Designing a nanobody against a catfish BTB domain

An arginine stood at the end of a target helix, just ahead of a loop tryptophan, offering both a charged tip for hydrogen bonds and a long stem for packing. It belonged to a BTB domain-containing protein from Ictaluridae, a catfish family, and it faced a nanobody of 120 residues.

Target sequence: MNYYSYSSQLCDVIIEVEGTHFHAHRSVLCELSPYFRALFVRWNSPGQFIYTIPGVAQKIMKSIIQYGYSQRIRITRKNVQALLEAADYLLVEDIVHLCGQFLEK

Starting nanobody: QVQLQESGGGLVQPGGSLRLSCAASGLISSRYFMSWYRQAPGKERELVATTYSGGTYTQYADSVKGRFTISRDNAKNTVSLQMNSLKPEDTAVYYCNLIELLRRSVEQYWGQGTQVTVSS

Backbone model:
């Protein structure tokens, strides 16, 4: 199931990066990354549903969130370093591993 | 096991300042949130300020913005809360909180709390 199909029905959180809003599901983001699980547990107060994430480029965050829905991510020579840095920041171990494998080729 | 050691609480007059400190030991991850919460008598515990180990992320409760500053010393795994322009409504027990991000889990730890009293 891709990101857009799932997100159009029951989105319950917005991730803001560089002024861009990504509509998503808390359950998907929590499975994706302990960063999001920690973020939502700490700020689990009524009414908060927009979370601004510093230090990650918009396009990179889009790819990481899409990975949470599809389990697929495109890694290229152009994006691998930025993707690795962001995945390490968010502790998305699967993507860190995939980036490492890409770089070993 | 992470252990949190708080210090810096006390009695201060309105308009005064205090600096709270919290040192963490026993961390096995370089990725964690450190936060200050506070709880006044009869009220729910509330987030005051938070910071993330991996970057410049900070967040403050609206009631303390501009008066309180959270800072980290990464070498010592210590977080501090500089509290300026203190008001009687800042009176509370202040708790250090740490959420450690591990590979497959998050682990939450609390300090014992330090009393801050703002009174003439």
């Amino acid at each position: 199931m891709n990101y857009y199909s799932y997100s159009s029905q029951l989105c319950d959180v917005i991730i803001e990066v560089e002024g861009t809003h990504f509509h998503a599901h808390r359950s998907v983001l929590c499975e994706l990354s302990p960063y999001f699980r920690a973020l939502f547990v700490r700020w689990n107060s009524p009414g908060q549903f927009i979370y601004t994430i510093p230090g990650v480029a918009q396009k990179i965050m889009k790819s990481i969130i899409q990975y949470g829905y599809s389990q697929r991510i495109r890694i290229t020579r152009k994006n691998v370093q930025a993707l690795l840095e962001a995945a390490d920041y968010l502790l998305v171990e699967d993507i860190v591993h995939l980036c490492g494998q890409f770089l070993e080729k | 096991q992470v252990q949190l050691q708080e210090s810096g609480g006390g009695l201060v007059q309105p308009g005064g300042s205090l600096r709270l400190s919290c040192a963490a030991s026993g961390l096995i991850s370089s990725r964690y949130f450190m936060s200050w919460y506070r709880q006044a008598p009869g009220k729910e515990r509330e987030l005051v300020a938070t910071t993330y180990s991996g970057g410049t992320y900070t967040q403050y409760a609206d009631s303390v913005k501009g008066r309180f500053t959270i800072s980290r010393d990464n070498a010592k795994n210590t977080v501090s809360l500089q509290m300026n322009s203190l008001k009687p409504e800042d009176t509370a027990v202040y708790y250090c909180n740490l959420i450690e991000l591990l590979r497959r889990s998050v682990e939450q730890y609390w300090g014992q709390g330090t009393q801050v009293t703002v009174s003439s």

All structures and binding effects described here were predicted by computation, and none was measured. Numbering ran sequentially along each chain, without an antibody scheme. Every mutation was made in the nanobody, and each mutant was built from and compared with the reference, the best design up to that point.

The first mutant changed asparagine 97 to arginine and leucine 101 to glycine, both in CDR3. Asn97 had no lasting contact with the target, while Leu101 lay against target Pro34, Tyr35 and Ala38. The pair was predicted to be very harmful, and no reliable binding pose emerged. Glycine probably uncovered a hydrophobic patch, although the new arginine may have shared the blame.

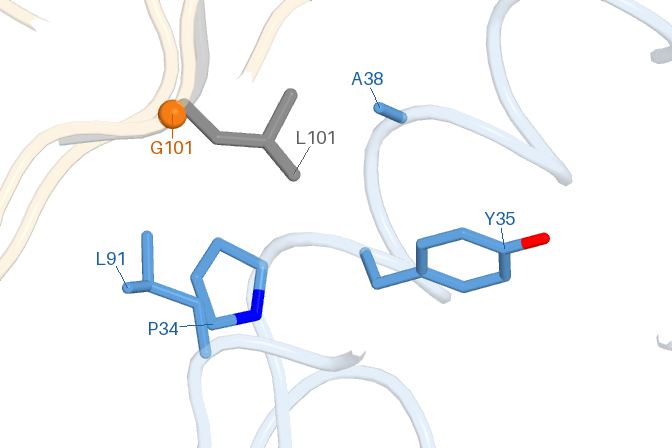
Leucine 101 to glycine, overlaid on the reference pose, with the old side chain in gray, the new residue in orange and target Pro34, Tyr35, Ala38 and Leu91 in blue. Each close-up shows one of several predicted models, with close polar atoms joined by dashes; a bond that most other predictions lack is treated as absent in the text.

Next came glutamine 59 to leucine in CDR2 and valine 106 to serine in CDR3. Gln59 had rested on target Trp43, and Val106 on target Pro34, Arg37 and Ala38. This combination was predicted to be harmful. The nanobody could not be placed with confidence. A small polar serine plausibly suited that helix face poorly, but the two effects could not be separated.

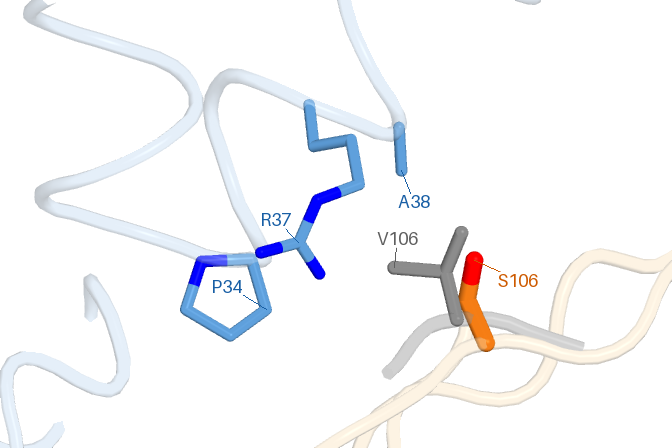
Valine 106 to serine, beside target Pro34, Arg37 and Ala38.

Serine 35 to glutamine in CDR1 was paired with glutamine 59 to isoleucine. Ser35 had only grazed target Arg42, whereas Gln59 had leaned on target Trp43. The prediction was strongly harmful, with no dependable model of the complex. Crowding at position 35 or a poor fit of branched isoleucine against the tryptophan could have been responsible.

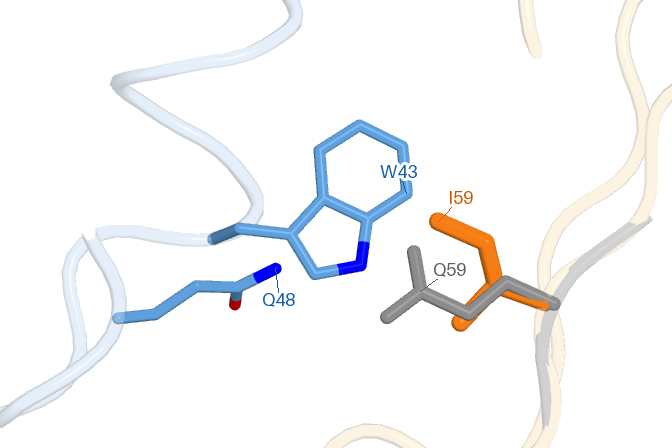
Glutamine 59 to isoleucine, overlaid on the reference pose near target Trp43 and Gln48.

Phenylalanine 33 to threonine was tested alone. This CDR1 ring had lain across target Tyr35, Ala38 and Arg42. Its replacement was predicted to be very harmful and left the pose uncertain. Threonine was probably too short to span those helical turns.

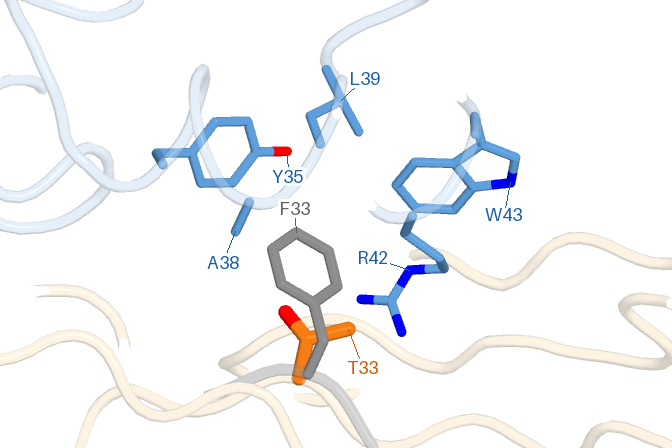
Phenylalanine 33 to threonine, overlaid on the reference pose among target Tyr35, Ala38, Leu39, Arg42 and Trp43.

Phenylalanine 33 to tryptophan put a larger ring in place of the one touching those three target residues. It was predicted to be harmful. Again no trustworthy pose was found, but the result suggested that ring size mattered as well as aromatic character.

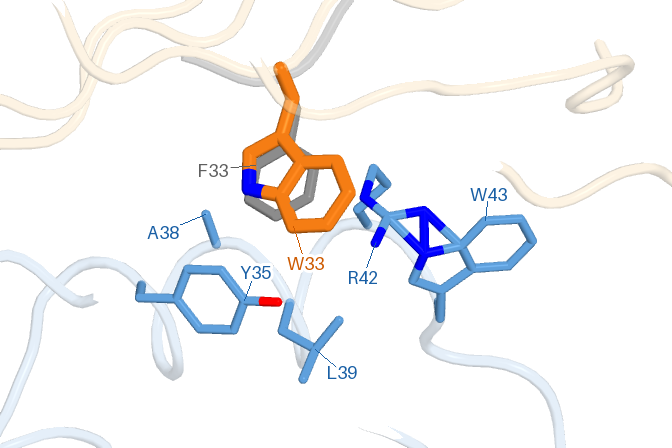
Phenylalanine 33 to tryptophan, with target Tyr35, Ala38, Leu39, Arg42 and Trp43.

In CDR2, tyrosine 52 to leucine replaced a residue that packed against target Tyr35 and Tyr89 and hydrogen bonded to the backbone of the latter. The mutation was predicted to be severely harmful, and the complex was left poorly defined. Leucine had neither a flat ring nor a hydroxyl, so it probably could not fill either role.

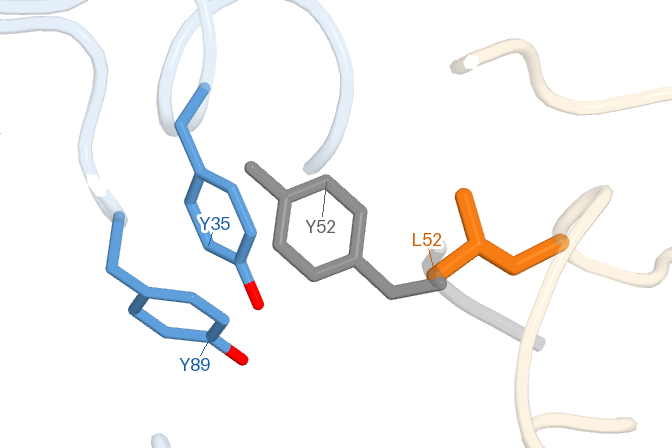
Tyrosine 52 to leucine, next to target Tyr35 and Tyr89.

Valine 106 to isoleucine added one carbon to the side chain touching target Pro34, Arg37 and Ala38. This was predicted to be helpful, and the mutant became the reference. Ile106 kept those partners and also reached target Val41, while the nanobody's framework Tyr37 gained a hydrogen bond to the backbone of target Arg42. Isoleucine seemingly covered more of the helix while preserving valine's branching near the backbone.

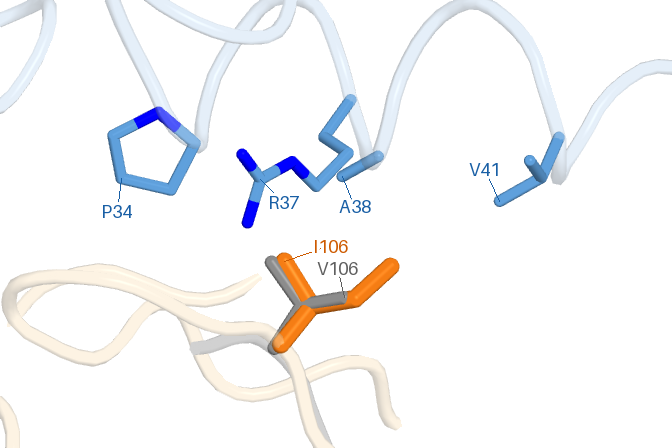
Valine 106 to isoleucine, against target Pro34, Arg37, Ala38 and Val41.

With Ile106 in place, CDR3 received isoleucine 99 to phenylalanine and leucine 102 to glutamine. Ile99 had sat on target Ala38 and Arg42, and Leu102 had brushed target Pro34 and Leu91. Together the mutations were predicted to be harmful. Phe99 traded its old partners for target Val41, Gln102 remained peripheral, and nanobody Thr50 picked up contact with target Trp43. The likelier cause was a ring too bulky for the place isoleucine had occupied, though it was not tested alone.

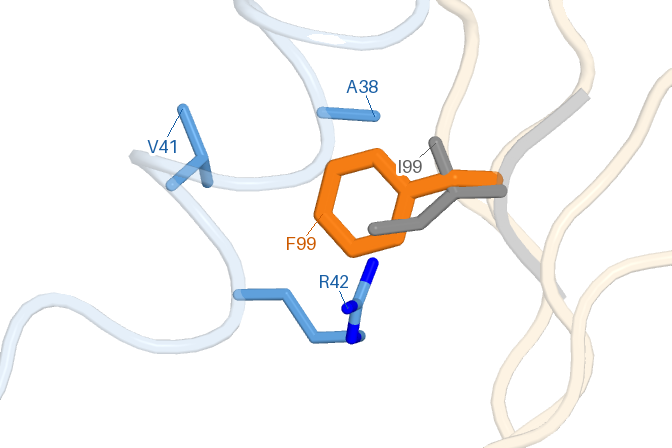
Isoleucine 99 to phenylalanine, near target Ala38, Val41 and Arg42.

Another mutant combined serine 35 to arginine with threonine 50 to isoleucine. Ser35 had lain just within reach of target Arg42, which Thr50 in CDR2 both packed against and hydrogen bonded. The pair was predicted to be highly harmful and gave no credible pose. It placed positive charge near the target's arginine and removed a hydroxyl partner, either of which could have been costly.

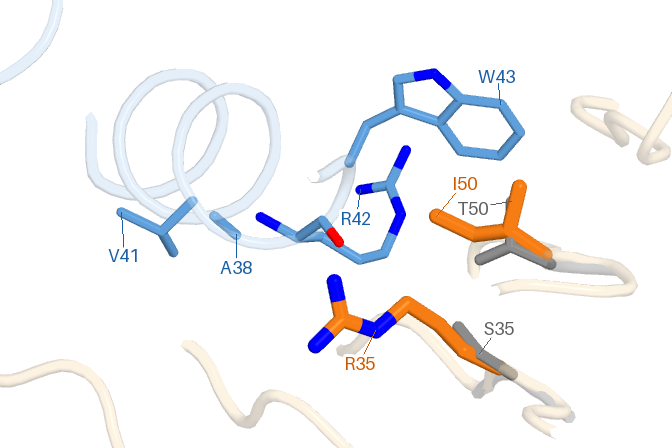
Serine 35 to arginine and threonine 50 to isoleucine, overlaid on the reference pose by target Ala38, Val41, Arg42 and Trp43.

Arginine 31 to lysine and phenylalanine 33 to tyrosine were made together in CDR1. Arg31 had formed a salt bridge with target Asp88, hydrogen bonded to its backbone and touched target Leu91; Phe33 had covered target Tyr35, Ala38 and Arg42. Though chemically conservative, the pair was predicted to be very harmful. No firm pose was available to show whether the shorter lysine or the added hydroxyl was at fault.

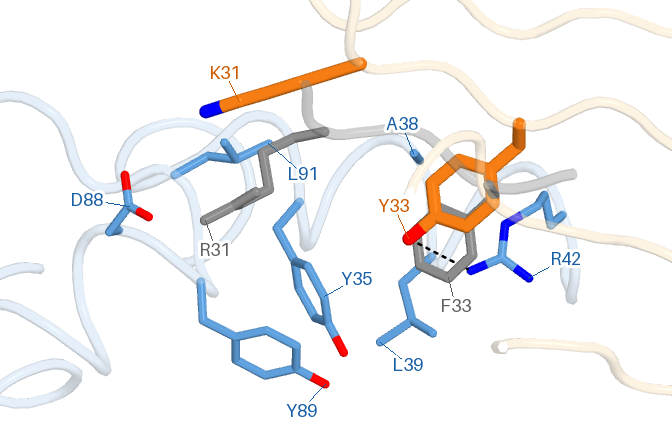
Arginine 31 to lysine and phenylalanine 33 to tyrosine, with target residues including Tyr35, Ala38, Arg42, Asp88 and Leu91.

Arginine 31 to histidine was then joined with glycine 54 to arginine in CDR2. Arg31 had engaged target Asp88 and Leu91, while Gly54 had scarcely met target Tyr89. The result was predicted to be helpful, and both mutations entered the reference. His31 kept the backbone hydrogen bond and the leucine contact, and Arg54 took over the salt bridge to target Asp88 while lying along target Tyr89. Supplying the charge from another loop apparently added packing at little cost, though the credit belonged to the pair.

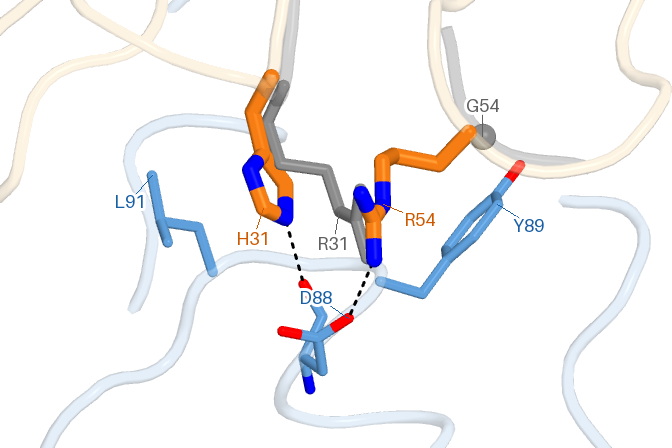
Arginine 31 to histidine and glycine 54 to arginine, around target Asp88, Tyr89 and Leu91.

Serine 35 to lysine and isoleucine 106 to leucine followed. Ser35 had made glancing contact with target Arg42, and Ile106 had covered target Pro34, Arg37, Ala38 and Val41. This mutant was predicted to be strongly harmful, with no convincing pose. Leucine's different branching may have mattered. However, glutamine, arginine and lysine at position 35 had all appeared in very poor mutants, hinting at limited room there, although each came with a second mutation.

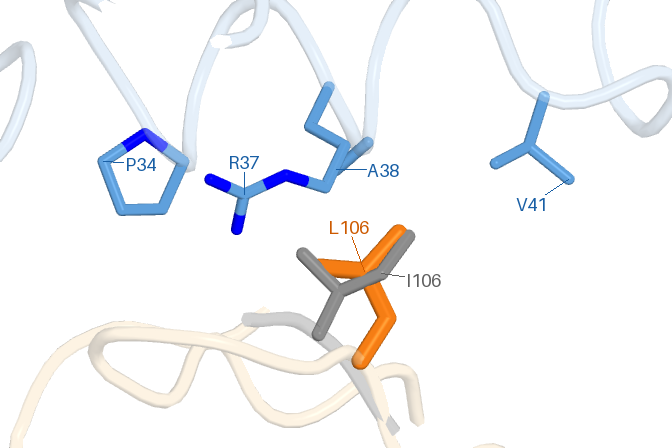
Isoleucine 106 to leucine, facing target Pro34, Arg37, Ala38 and Val41.

Phenylalanine 33 to tyrosine was now made by itself, adding a hydroxyl to the ring that touched target Tyr35, Ala38 and Arg42. It was predicted to be very harmful. Tyr33 held on to the alanine and arginine but lost target Tyr35. The hydroxyl probably lacked space or a polar partner and displaced the ring.

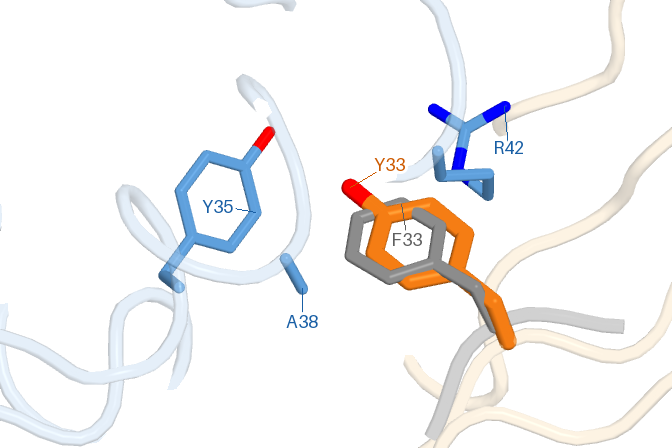
Phenylalanine 33 to tyrosine, among target Tyr35, Ala38 and Arg42.

Arginine 104 to methionine altered a CDR3 residue that only skimmed target Arg37 and Asp94. The change was predicted to be harmful. Met104 made no persistent target contact. Such faint contacts explained little, although a longer-range attraction to the aspartate may have been lost.

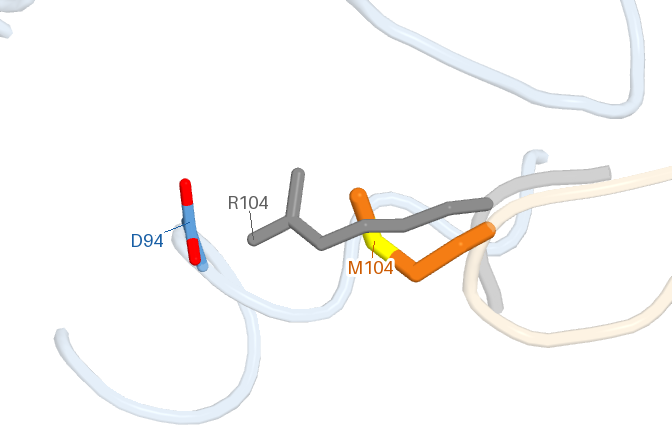
Arginine 104 to methionine, near target Asp94.

Phenylalanine 33 to leucine exchanged the ring on target Tyr35, Ala38 and Arg42 for an aliphatic side chain. The predicted effect was harmful. Leu33 reached only target Ala38, suggesting that hydrophobicity could not replace the breadth of the ring.

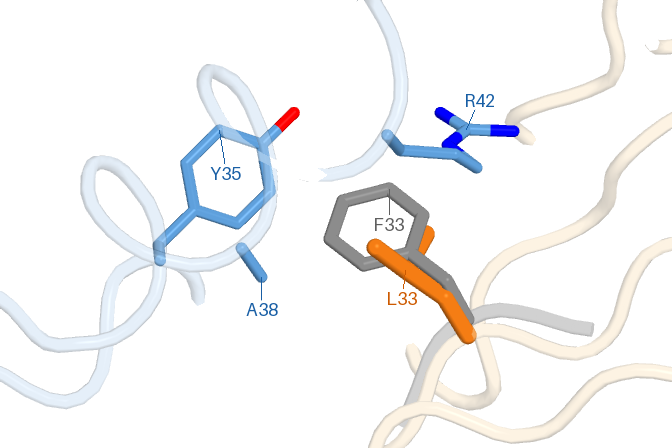
Phenylalanine 33 to leucine, beside target Tyr35, Ala38 and Arg42.

Histidine 31 to leucine accompanied isoleucine 106 to tyrosine. His31 had hydrogen bonded to the backbone of target Asp88 and touched target Leu91, while Ile106 had spanned target Pro34, Arg37, Ala38 and Val41. The two were predicted to be severely harmful. Leu31 kept only the packing, Tyr106 met only target Arg37, and nanobody Leu101 lost target Ala38. Both the missing hydrogen bond and an oversized ring disturbing CDR3 were plausible causes.

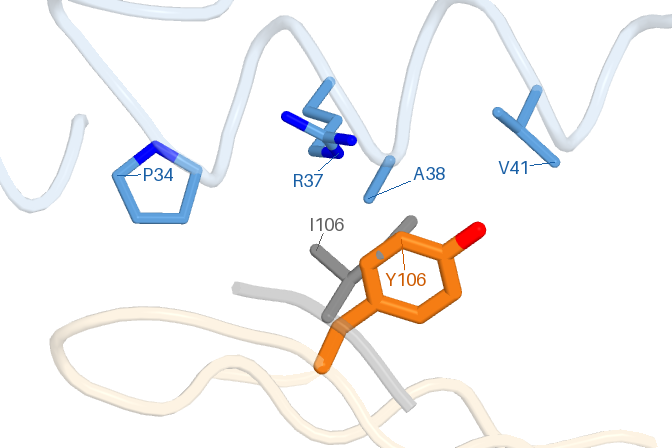
Isoleucine 106 to tyrosine, with target Pro34, Arg37, Ala38 and Val41.

Phenylalanine 33 to tryptophan was combined with isoleucine 99 to tyrosine. Both original residues had touched target Ala38 and Arg42, and Phe33 also target Tyr35. This double mutation was predicted to be very harmful. Trp33 lay on target Tyr35 and Trp43, and Tyr99 on target Val41 and Arg42, so neither covered the alanine. Nanobody Tyr37 and Tyr57 lost hydrogen bonds to target Arg42, and Ile106 lost target Pro34. The added bulk seemed to have shifted the surrounding interface.

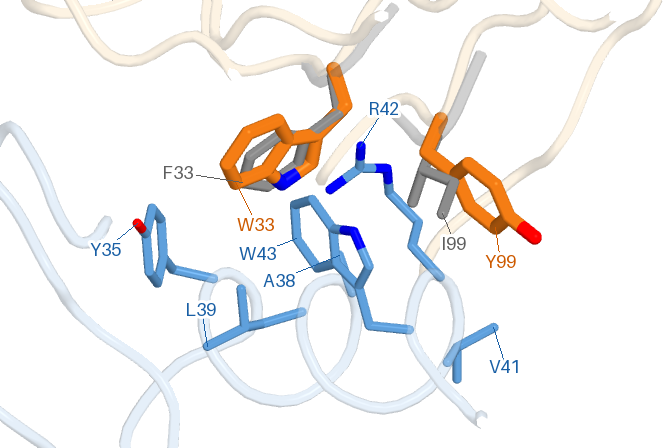
Phenylalanine 33 to tryptophan and isoleucine 99 to tyrosine, over target Tyr35, Ala38, Leu39, Val41, Arg42 and Trp43.

CDR2 then received threonine 56 to serine and tyrosine 57 to serine. Thr56 had no regular target partner, while Tyr57 in this reference hydrogen bonded to target Arg42 and rested on target Pro54. The pair was predicted to be helpful, and both were carried forward. Ser56 stayed clear of the target, and Ser57 kept the proline contact without the hydrogen bond. The contacts did not explain the gain; perhaps smaller side chains let the loop settle more easily.

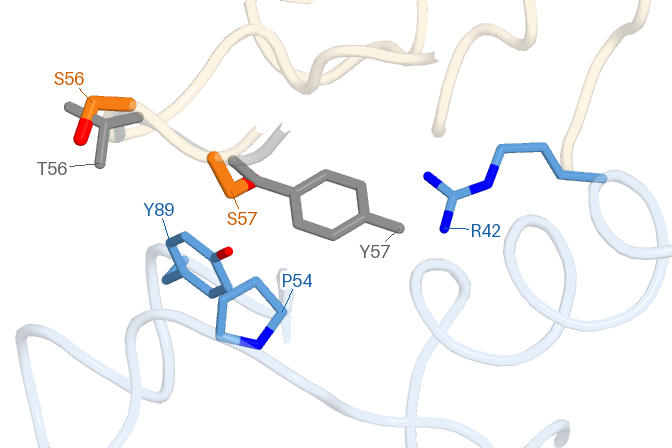
Threonine 56 to serine and tyrosine 57 to serine, with target Arg42, Pro54 and Tyr89.

Tyrosine 52 to tryptophan was tried with isoleucine 106 to proline. Tyr52 had packed against target Tyr35 and Tyr89, bonding to the latter's backbone, and Ile106 had lain on target Pro34, Arg37, Ala38 and Val41. The mutations were predicted to be highly harmful. Trp52 retained the packing but not the hydrogen bond, and Pro106 touched only target Arg37 and Ala38. Either loss could have contributed, as could proline's constraint on the backbone.

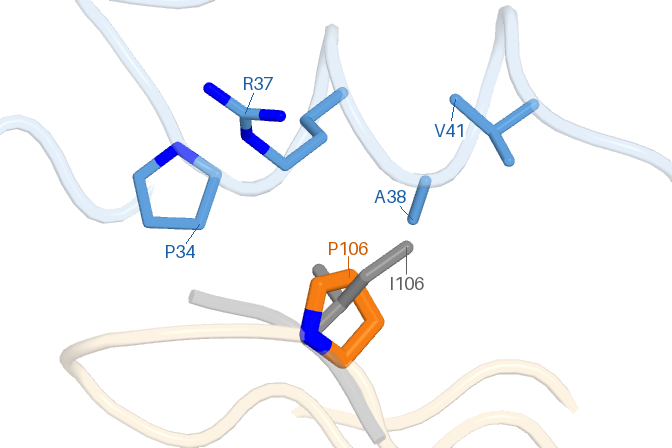
Isoleucine 106 to proline, against target Pro34, Arg37, Ala38 and Val41.

The best design overall carried arginine 31 to histidine, glycine 54 to arginine, threonine 56 to serine, tyrosine 57 to serine and valine 106 to isoleucine. It was predicted to be far better than the starting nanobody, and its interface was modelled with confidence.

Final nanobody: QVQLQESGGGLVQPGGSLRLSCAASGLISSHYFMSWYRQAPGKERELVATTYSRGSSTQYADSVKGRFTISRDNAKNTVSLQMNSLKPEDTAVYYCNLIELLRRSIEQYWGQGTQVTVSS

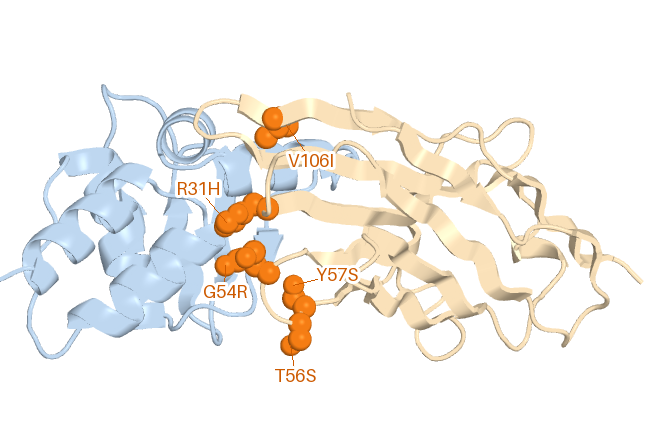
The whole final complex, with the target in pale blue, the nanobody in pale orange and the side chains that differ from the start as orange spheres.

The predictions favored closely fitted hydrophobic side chains over the target helix from Pro34 to Arg42. Nanobody Phe33, Ile99, Leu101 and Ile106 all converged on target Ala38. Phenylalanine was preferred at position 33 to every smaller, larger or more polar replacement tried, and isoleucine was preferred to valine at 106. At the helix end, nanobody Tyr37, Leu47, Thr50 and Gln59 gathered around target Arg42 and Trp43, with serines at nanobody positions 56 and 57 favored as a pair.

Around target Asp88 and Tyr89, the favored design combined packing with polar bonds: nanobody His31 and Tyr52 hydrogen bonded to the backbone, and Arg54 supplied the salt bridge. Positive charge also seemed to suit CDR3, where Arg103 paired with target Glu93 and arginine was preferred to methionine at 104. The predictions argued against replacing nanobody Phe33 or Tyr52. Less certainly, because the mutations came in pairs, they disfavored long side chains at 35, aromatic rings at 99 or 106, and cutting back the hydrophobic side chains at 101 and 106.